The chosen site on the coenzyme Q-binding protein COQ10 START domain-containing protein from Acidobacteriota posed a problem of mixed chemistry. Strand backbone, prolines and aliphatic side chains lay among many charged residues, so a binder had to cover nonpolar patches without stranding polar groups away from water.

Target sequence: MRHHYRSSQWLPYPVELVFAFFANPQNLPPLMPRWQKVRIEELRLTPPPPRPEQEERLKLRSVAAGEGTEMVISFRPVPFCPVRLPWDARITEFVWNEHFCDEQGRRGPFRSWKHCHWVEEEERDGKTGTRVTDDLTFSMRMGVLGEIGYWIAAKEQIASLFDYRQKTVAEILARFPLKTGDGQGPATAR

Starting 65-residue minibinder: MKIKIKIFEYDYDYDDDDYRGIFLYFDDDEPPSIYMKGNHIEIKTDDKELKFTYDDDDLPALEYD

Modelled complex:
């Protein structure tokens, strides 16, 4: 059975900056709950198409994971677990300042997983900002047992993960916005 | 092309954790190909190929021309 999840968030930052933040795979681990201890174990980054022309003040140089990028992520499935599980991810769609999608590969907690990240300019309260939409389609492993687990736990857990992600993105961007020449990232604390 | 690399331990919340962040900058419109596994990094551009390994006890902050 295929499940859908969608959430959106408005951020008071230009589309180019918000897209660059999400398109950089190095920003993934900070956005996950800390108890999962998410880590990128292996990354084979395929370059995206050349970056579109930007205003001088928004000239961003951070890396971005283009279509065909593959990575292996590891995480702890429960708090304090000594065992880490692998999660294969691949970037399957990439359009500068519009959207990108990742899909689970052979290893991971789901039978199938596709997550698309959309950005678009949106005015709110007289300010120009960015609406970020997370559009997730997934299916559980284990047939009927997986569907029972979905209704008991996974549905709320996914919603909770995106709530955490939205709060964390807002905090990071408020403290460490990306700028041309500054080399900003979530972990370049001053 | 300039390439800046900074590797650091990430502590978002002043918790004991083992997060490691890698910050990569380049000043060209043509983004590089990157391979990372463990402490090994390879970066390939049209005119450069950089390969290095770092120690957990000596996290680099490097700049290449």
């Amino acid at each position: 059975m295929r499940h859908h999840y969608r959430s959106s968030q408005w951020l008071p930052y230009p589309v180019e900056l918000v897209f660059a933040f999400f398109a950089n795979p190095q920003n993934l681990p900070p956005l996950m709950p800390r108890w999962q201890k998410v880590r990128i174990e292996e990354l084979r980054l395929t370059p995206p198409p050349p970056r579109p022309e930007q205003e001088e003040r928004l000239k961003l140089r951070s890396v971005a994971a283009g279509e065909g990028t593959e990575m292996v992520i590891s995480f702890r499935p429960v708090p304090f677990c000594p065992v880490r599980l692998p999660w294969d991810a691949r970037i399957t769609e990439f359009v500068w300042n519009e959207h990108f999608c990742d899909e689970q590969g052979r290893r991971g907690p789901f039978r199938s997983w596709k997550h698309c990240h959309w950005v678009e300019e949106e005015e709110r309260d007289g300010k120009t900002g960015t609406r970020v939409t997370d559009d997730l389609t997934f299916s559980m492993r284990m047939g009927v047992l997986g569907e029972i687990g979905y209704w008991i736990a996974a549905k709320e857990q996914i919603a909770s993960l995106f709530d955490y992600r939205q709060k964390t993105v807002a905090e990071i961007l408020a403290r460490f916005p990306l700028k041309t020449g500054d080399g900003q990232g979530p972990a370049t604390a001053r | 092309m300039k390439i800046k690399i900074k590797i650091f331990e990430y502590d978002y919340d002043y918790d004991d954790d083992d997060y490691r962040g890698i910050f990569l900058y380049f000043d060209d419109d043509e983004p590089p190909s990157i391979y990372m596994k463990g402490n090994h990094i390879e970066i390939k551009t049209d005119d450069k190929e950089l390969k290095f390994t770092y120690d957990d006890d000596d996290l680099p902050a490097l700049e290449y021309d």

All structures and changes in binding described here were computed, not measured.

In the starting model, the binder's third strand paired with the target strand running from Glu41 to Leu45. Its second strand lay against target Gln26, Arg61 and Val63, and a loop rich in tyrosine and aspartate reached target Pro30, Arg34 and Lys37. Each design was made from, and compared with, the best sequence up to that point, termed the reference.

## Design 1

The predicted effect of p.Phe23Trp/p.Tyr35Phe on binding was neutral. Binder Phe23, in the second strand, had rested against target Gly183, Gln184 and Thr188; in a shifted pose, the larger tryptophan met Asn24, Asn27 and Ser62 instead. Binder Phe35, in the third strand, still lay against target Glu42 and Arg44 but lacked the hydroxyl that had bonded to Glu42. The two effects could not be separated, and neither replacement was kept.

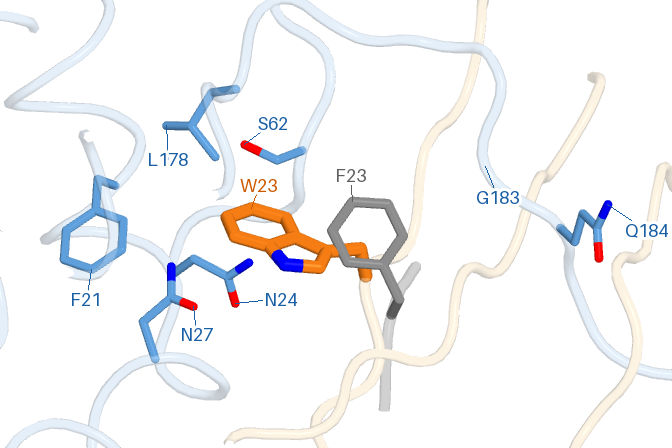
Binder p.Phe23Trp near target Asn24, Asn27, Ser62, Gly183 and Gln184, with the old side chain gray, the new one orange and target residues blue. Throughout, dashed lines are the polar contacts of just the one model drawn; only those that persist from model to model count as bonds in the text.

## Design 2

The net result for p.Leu24Pro was poorer predicted binding. Binder Leu24 had contacted target Val63 from the second strand, whereas the variant could not be placed reliably on the target. Proline lacks an amide hydrogen and restricts the backbone, so it may have distorted the strand. Leucine was retained.

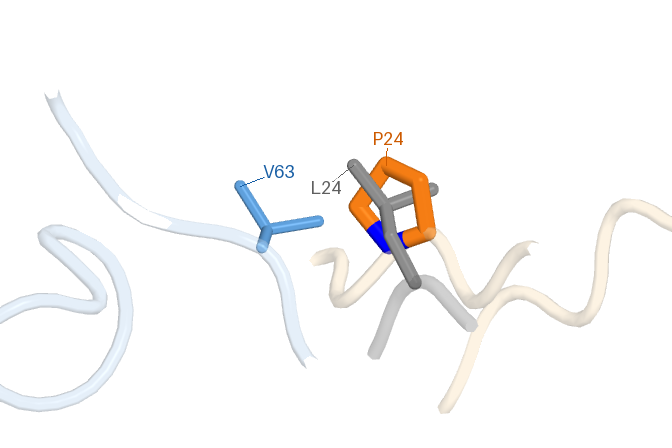
Binder p.Leu24Pro with target Val63.

## Design 3

The p.Asp13Leu/p.Glu30Lys variant was predicted to bind about as well as the reference. Binder Leu13 preserved the aspartate's loop contact with target Arg34 and added a hydrogen bond from its own backbone, which requires no particular side chain. Binder position 30, in another loop, had no persistent partner with either charge. The pair was not adopted.

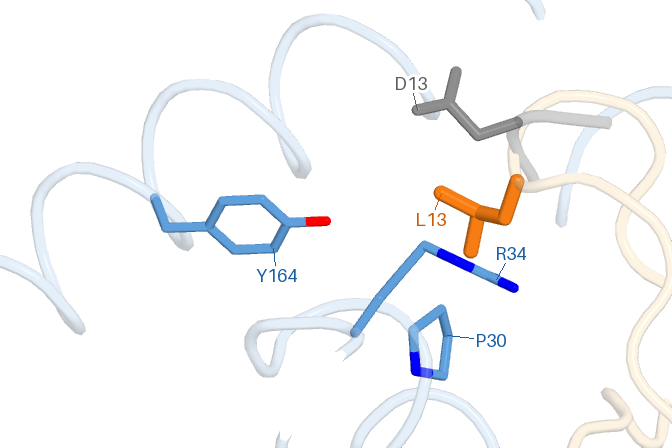
Binder p.Asp13Leu with target Pro30, Arg34 and Tyr164.

## Design 4

Given p.Asp18Asn, predicted binding stayed level. Neither the acid nor its similarly shaped amide engaged the target consistently from this loop position, suggesting that the charge was dispensable. The pose moved, bringing binder Tyr14 against target Lys37 and Phe80 while contacts with Arg34, Ala187 and Thr188 lapsed. The reference was unchanged.

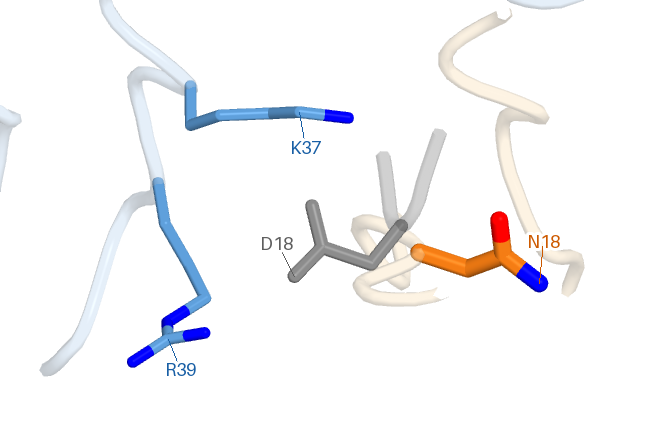
Binder p.Asp18Asn with target Lys37 and Arg39.

## Design 5

For p.Phe8Tyr, the computed outcome was neither a gain nor a loss. Binder Phe8, in the first strand, had leaned on target Ala187, whereas tyrosine only grazed Gly183. Binder Tyr14 took over from Asp13 in contacting target Arg34. The added hydroxyl offered no evident benefit and was not kept.

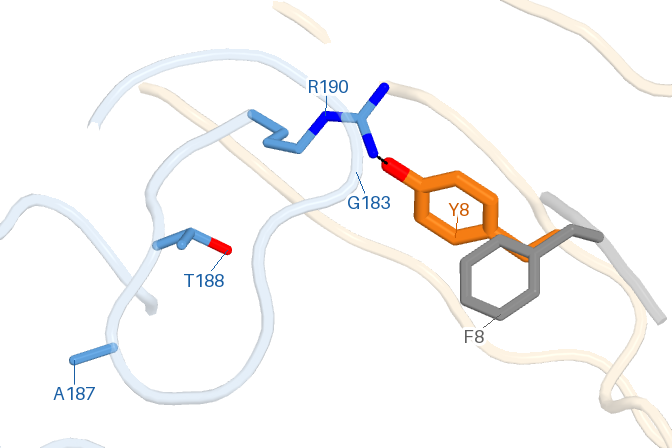
Binder p.Phe8Tyr with target Gly183, Ala187, Thr188 and Arg190.

## Design 6

With p.Phe8Ile, the binder was predicted to hold the target more firmly. Isoleucine gave up the contact with target Ala187 and found no lasting substitute. The pose shifted, however, and binder Phe26 gained a main-chain hydrogen bond with target Arg61, while binder Asp13 left Arg34. The benefit was probably indirect: a β-branched residue favors strand geometry and may have seated the sheet better than either aromatic ring. This design became the reference.

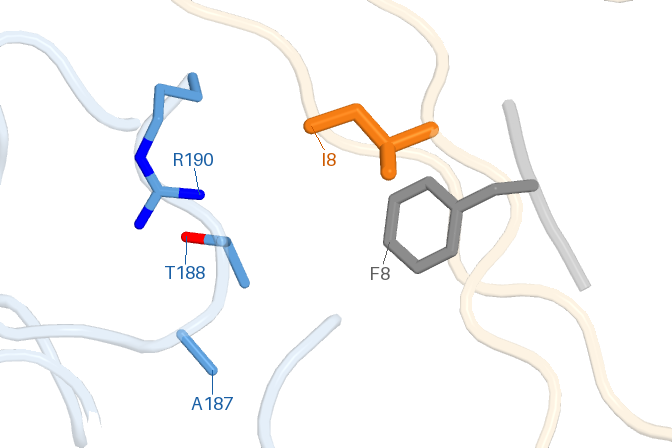
Binder p.Phe8Ile with target Ala187, Thr188 and Arg190.

## Design 7

The effect of p.Leu24Ile on modelled binding was favorable. Both isomers lay against target Val63 and shared a main-chain hydrogen bond with it. Elsewhere, binder Asp13 gained a salt bridge to target Arg34, and binder Tyr12 lost a hydrogen bond to the backbone of target Pro29. Isoleucine may have stabilized the extended conformation needed for pairing, which would also fit the result with proline. It joined Ile8 in the reference.

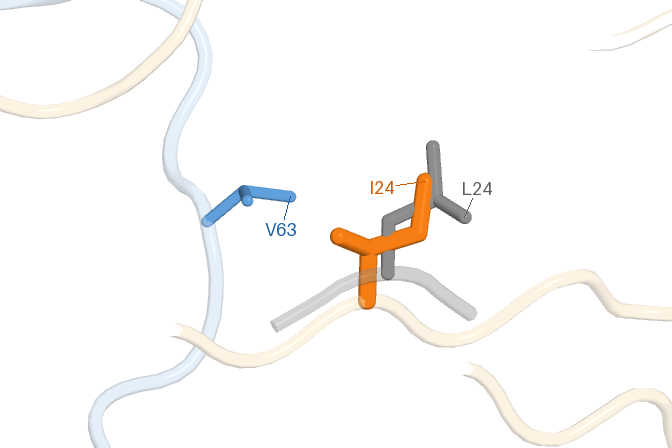
Binder p.Leu24Ile with target Val63.

## Design 8

Overall, p.Tyr10Glu/p.Met36Asp gave much poorer predicted binding, and no dependable pose emerged. Binder Tyr10 had covered target Pro30 from its loop, while binder Met36 had lain against target Leu43 and paired with its backbone. Both replacements put carboxylates where nonpolar surfaces had met, and Asp36 may also have been repelled by target Glu41 and Glu42. Their individual contributions were unresolved, and both were discarded.

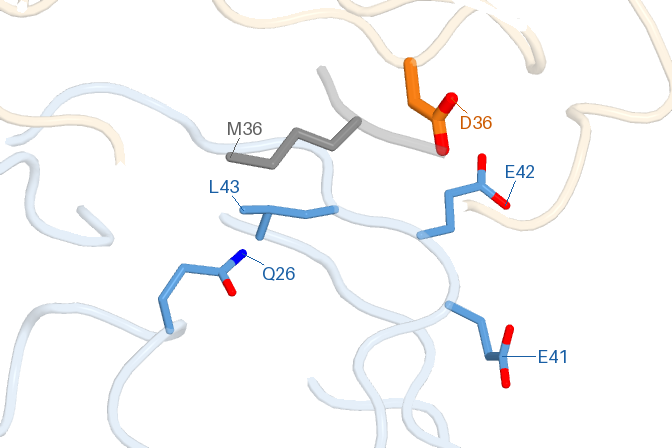
Binder p.Met36Asp, laid onto the reference pose, with target Gln26, Glu41, Glu42 and Leu43.

## Design 9

The p.Ile22Pro variant was predicted to bind far more weakly. The backbone at this second-strand position remained hydrogen-bonded to target Gln26, and binder Gly38 gained a main-chain bond with target Glu41. However, salt bridges from binder Asp13 and Asp17 to target Arg34 and Arg39, respectively, disappeared. Proline may have displaced the preceding loop in this sequence, although the local contact did not explain the loss. Ile22 was retained.

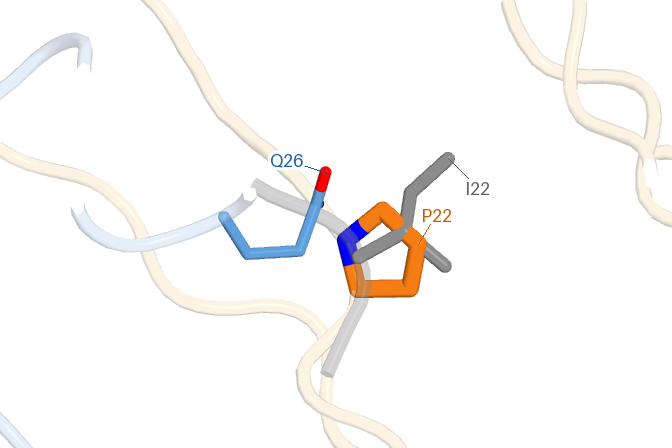
Binder p.Ile22Pro with target Gln26.

## Design 10

Predicted binding rose with p.Glu30Pro/p.Pro60Glu. Binder Glu30 had only brushed target Pro50, and neither Pro30 nor either residue at binder loop position 60 touched the target consistently. The flanking binder residues Asp29 and Pro31 now met target Pro50, and the backbone of binder Asp27 bonded to target Arg61. The Asp13 salt bridge and contacts with target Pro29 and Pro47 were lost. Proline might have stiffened the loop usefully, but neither replacement was tested alone. Both entered the reference.

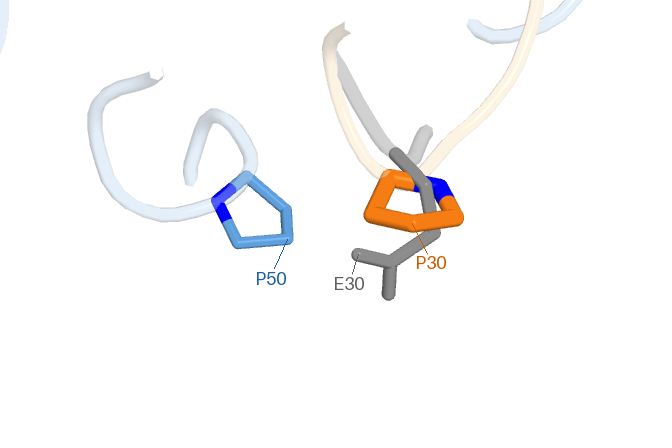
Binder p.Glu30Pro with target Pro50.

## Design 11

Against the new reference, p.Lys6Glu/p.Ile22Pro was a draw in predicted binding. Binder position 6, in the first strand, stayed clear of the target, and position 22 merely skimmed target Gln26 with either residue. Binder Asp13 regained its salt bridge to target Arg34 and Tyr14 bonded to the backbone of target Trp35, while binder Asp15 lost its salt bridge to target Arg76. The earlier cost of Pro22 thus appeared to depend on the surrounding sequence. Neither replacement was kept.

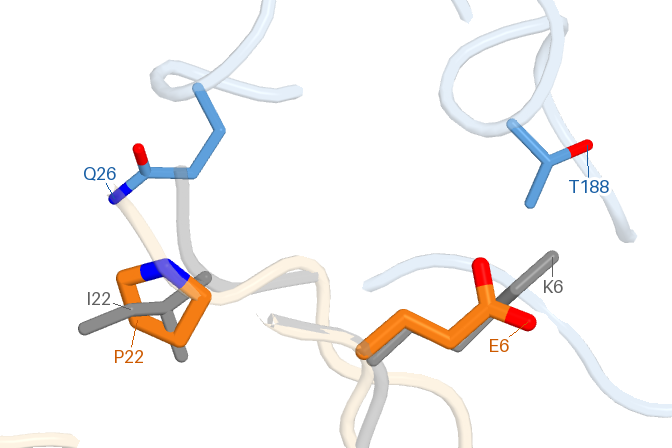
Binder p.Lys6Glu/p.Ile22Pro with target Gln26 and Thr188.

## Design 12

With p.Phe26Lys, the modelled binder held the target much less firmly. Lysine preserved the second strand's main-chain bond with target Arg61 but not the ring's packing against Arg61 and Val63. Contacts with target Leu60 and the salt bridge from binder Asp29 to Arg61 also vanished, despite new contacts from binder Tyr19, Asp27 and Pro32. A flexible cation was probably a poor cover for a nonpolar patch beside an arginine. Phe26 was retained.

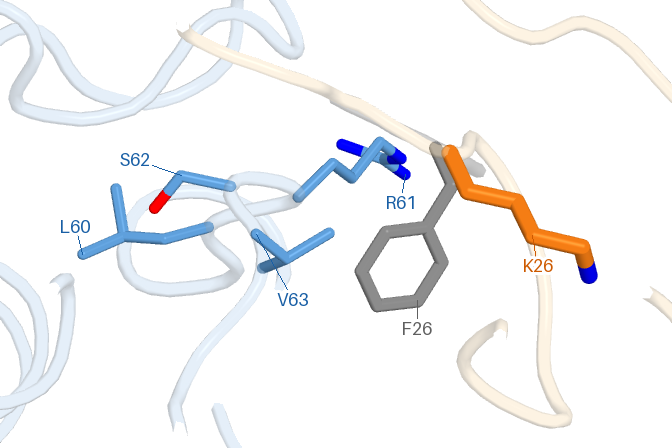
Binder p.Phe26Lys with target Leu60, Arg61, Ser62 and Val63.

## Design 13

The effect of p.Lys6Glu alone was computed to be neutral. Neither side chain engaged the target from the first strand, although binder Asp15 again lost its salt bridge to target Arg76. Both that bridge and the charge at position 6 therefore seemed to matter little. The reference stood.

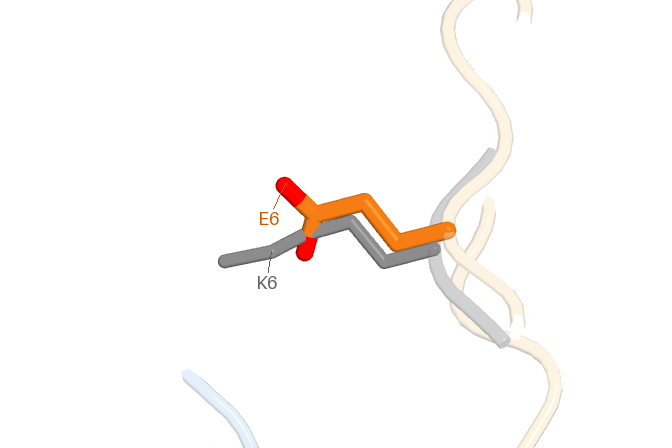
Binder p.Lys6Glu, with no target residue close enough to be drawn.

## Design 14

The result of p.Asp18Gly was much poorer predicted binding. Neither residue had a stable target partner, yet binder Lys4 and Tyr25 parted from target Leu60, and binder Tyr10 lost a hydrogen bond to target Gln26. A new bond between binder Gly38 and target Glu41 did not compensate. Because asparagine had been tolerated in an earlier reference, glycine's backbone flexibility was a likelier cause than the missing charge. Asp18 was retained.

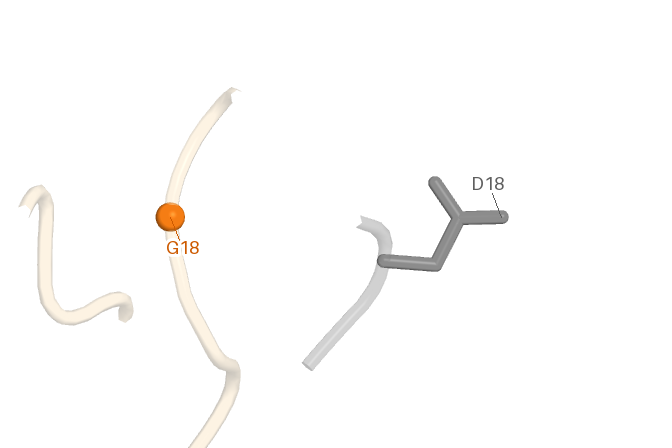
Binder p.Asp18Gly, with the reference laid onto the new pose and no target residue close enough to be drawn.

## Design 15

The p.Ala61Ser variant was expected to bind about equally well. This loop position near the binder's C-terminus made no regular target contact with either small side chain, so the hydroxyl presumably had little to act on. Only the salt bridge from binder Asp15 to target Arg76 was lost. Serine was not adopted.

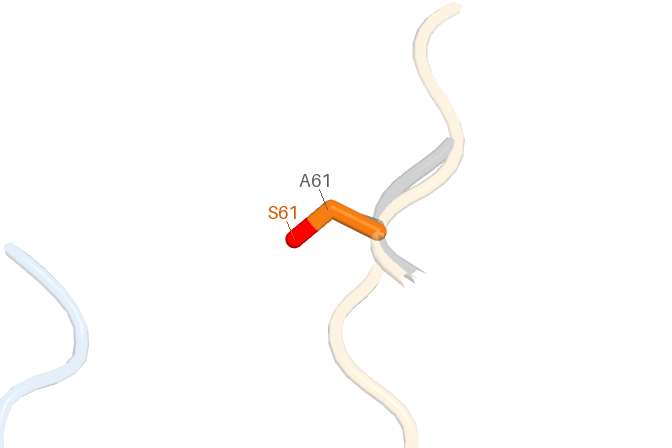
Binder p.Ala61Ser, with no target residue close enough to be drawn.

## Design 16

Given p.Tyr10Thr, predicted binding dropped. Binder Tyr10 had covered target Pro29 and Pro30 and hydrogen-bonded to Gln26, including its backbone. Threonine retained a hydroxyl but made none of these contacts, probably for lack of reach and a flat ring. Binder Tyr19 picked up target Gln26 and Pro29, but hydrogen bonds to target Val38, Ile40 and Arg61 were lost. Tyr10 was retained.

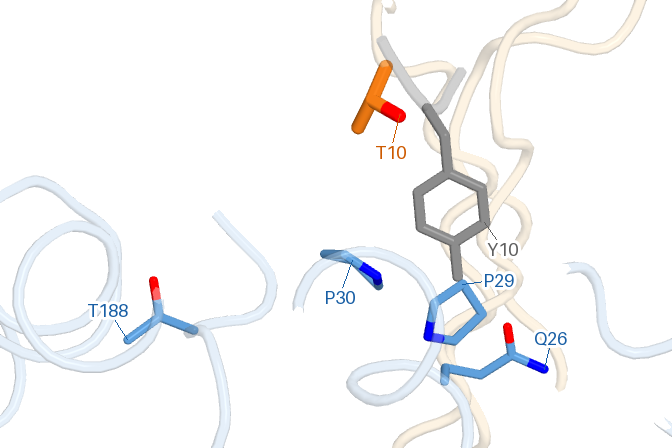
Binder p.Tyr10Thr with target Gln26, Pro29, Pro30 and Thr188.

## Design 17

The computed outcome for p.Asp27Pro was a large loss. Binder Asp27, just beyond the second strand, had used its backbone to hydrogen-bond to target Arg61, whereas proline made only glancing contact. Binder Lys4 also left target Leu60, and binder Tyr10 lost contacts with target Gln26 and Pro29. Proline's constrained backbone, with no amide hydrogen, probably could not support the original geometry. The replacement was discarded.

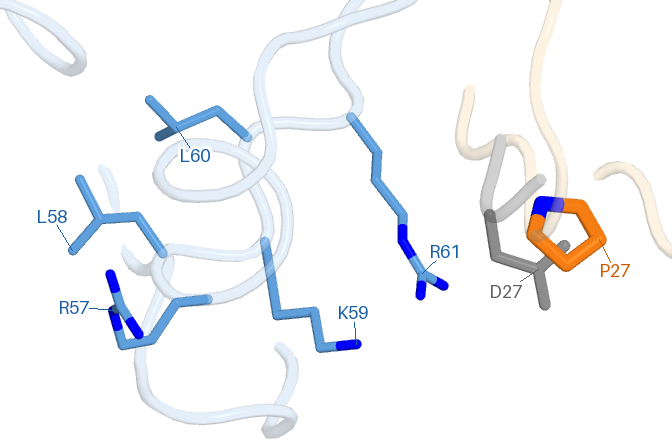
Binder p.Asp27Pro with target Arg57, Leu58, Lys59, Leu60 and Arg61.

## Design 18

With p.Tyr14Trp, the binder was predicted to hold the target about as firmly as before. Binder Tyr14 had rested on target Lys37, while the bulkier indole found no lasting partner, suggesting that this loop contact contributed little. Tyrosine was retained.

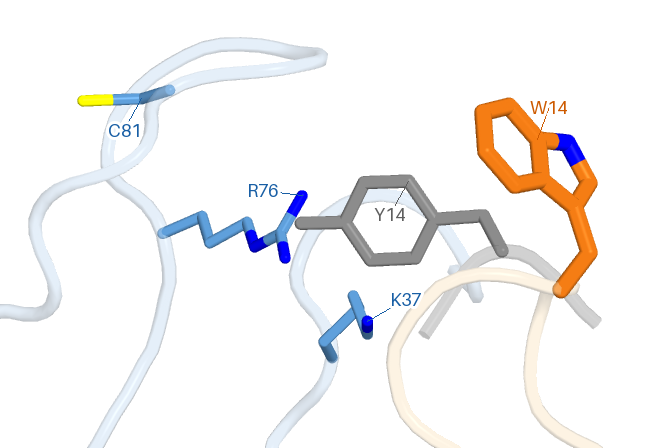
Binder p.Tyr14Trp with target Lys37, Arg76 and Cys81.

## The resulting binder

The best sequence was design 10, carrying p.Phe8Ile/p.Leu24Ile/p.Glu30Pro/p.Pro60Glu. It was predicted to bind far better than the starting binder, and its interface was modelled with confidence.

Final sequence: MKIKIKIIEYDYDYDDDDYRGIFIYFDDDPPPSIYMKGNHIEIKTDDKELKFTYDDDDLEALEYD

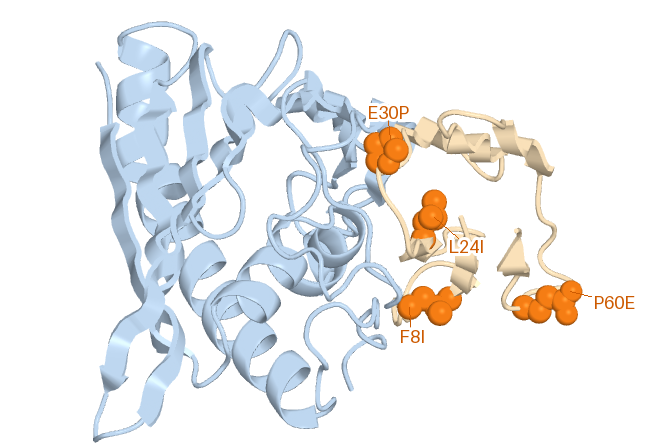
The whole final complex, with the target pale blue, the binder pale orange and side chains that differ from the start shown as orange spheres.

## What the predictions favored

The modelled interface rested on backbone pairing reinforced by nonpolar packing. Binder Ile24 and Phe26 paired with target Val63 and Arg61, favoring a β-branched hydrophobic residue at 24 and an aromatic ring over lysine at 26. Between them, binder Tyr25 spanned target Leu60 to Ser62 and reached Gly183 to Gly185. Binder Ile34 and Met36 paired with target Leu45 and Leu43 and offered them hydrophobic side chains, although neither position was varied alone. At binder position 10, the predictions favored tyrosine, which could both cover target Pro29 and Pro30 and bond to Gln26.

Residues without steady contact also mattered: isoleucine was preferred at binder position 8, and Pro30 with Glu60 was favored as a pair. Peripheral salt bridges to target Arg34 and Arg76 appeared expendable. The predictions argued against proline at binder positions 24 and 27, and in one background at 22, as well as glycine at 18, lysine at 26, threonine at 10, and carboxylates placed together at 10 and 36.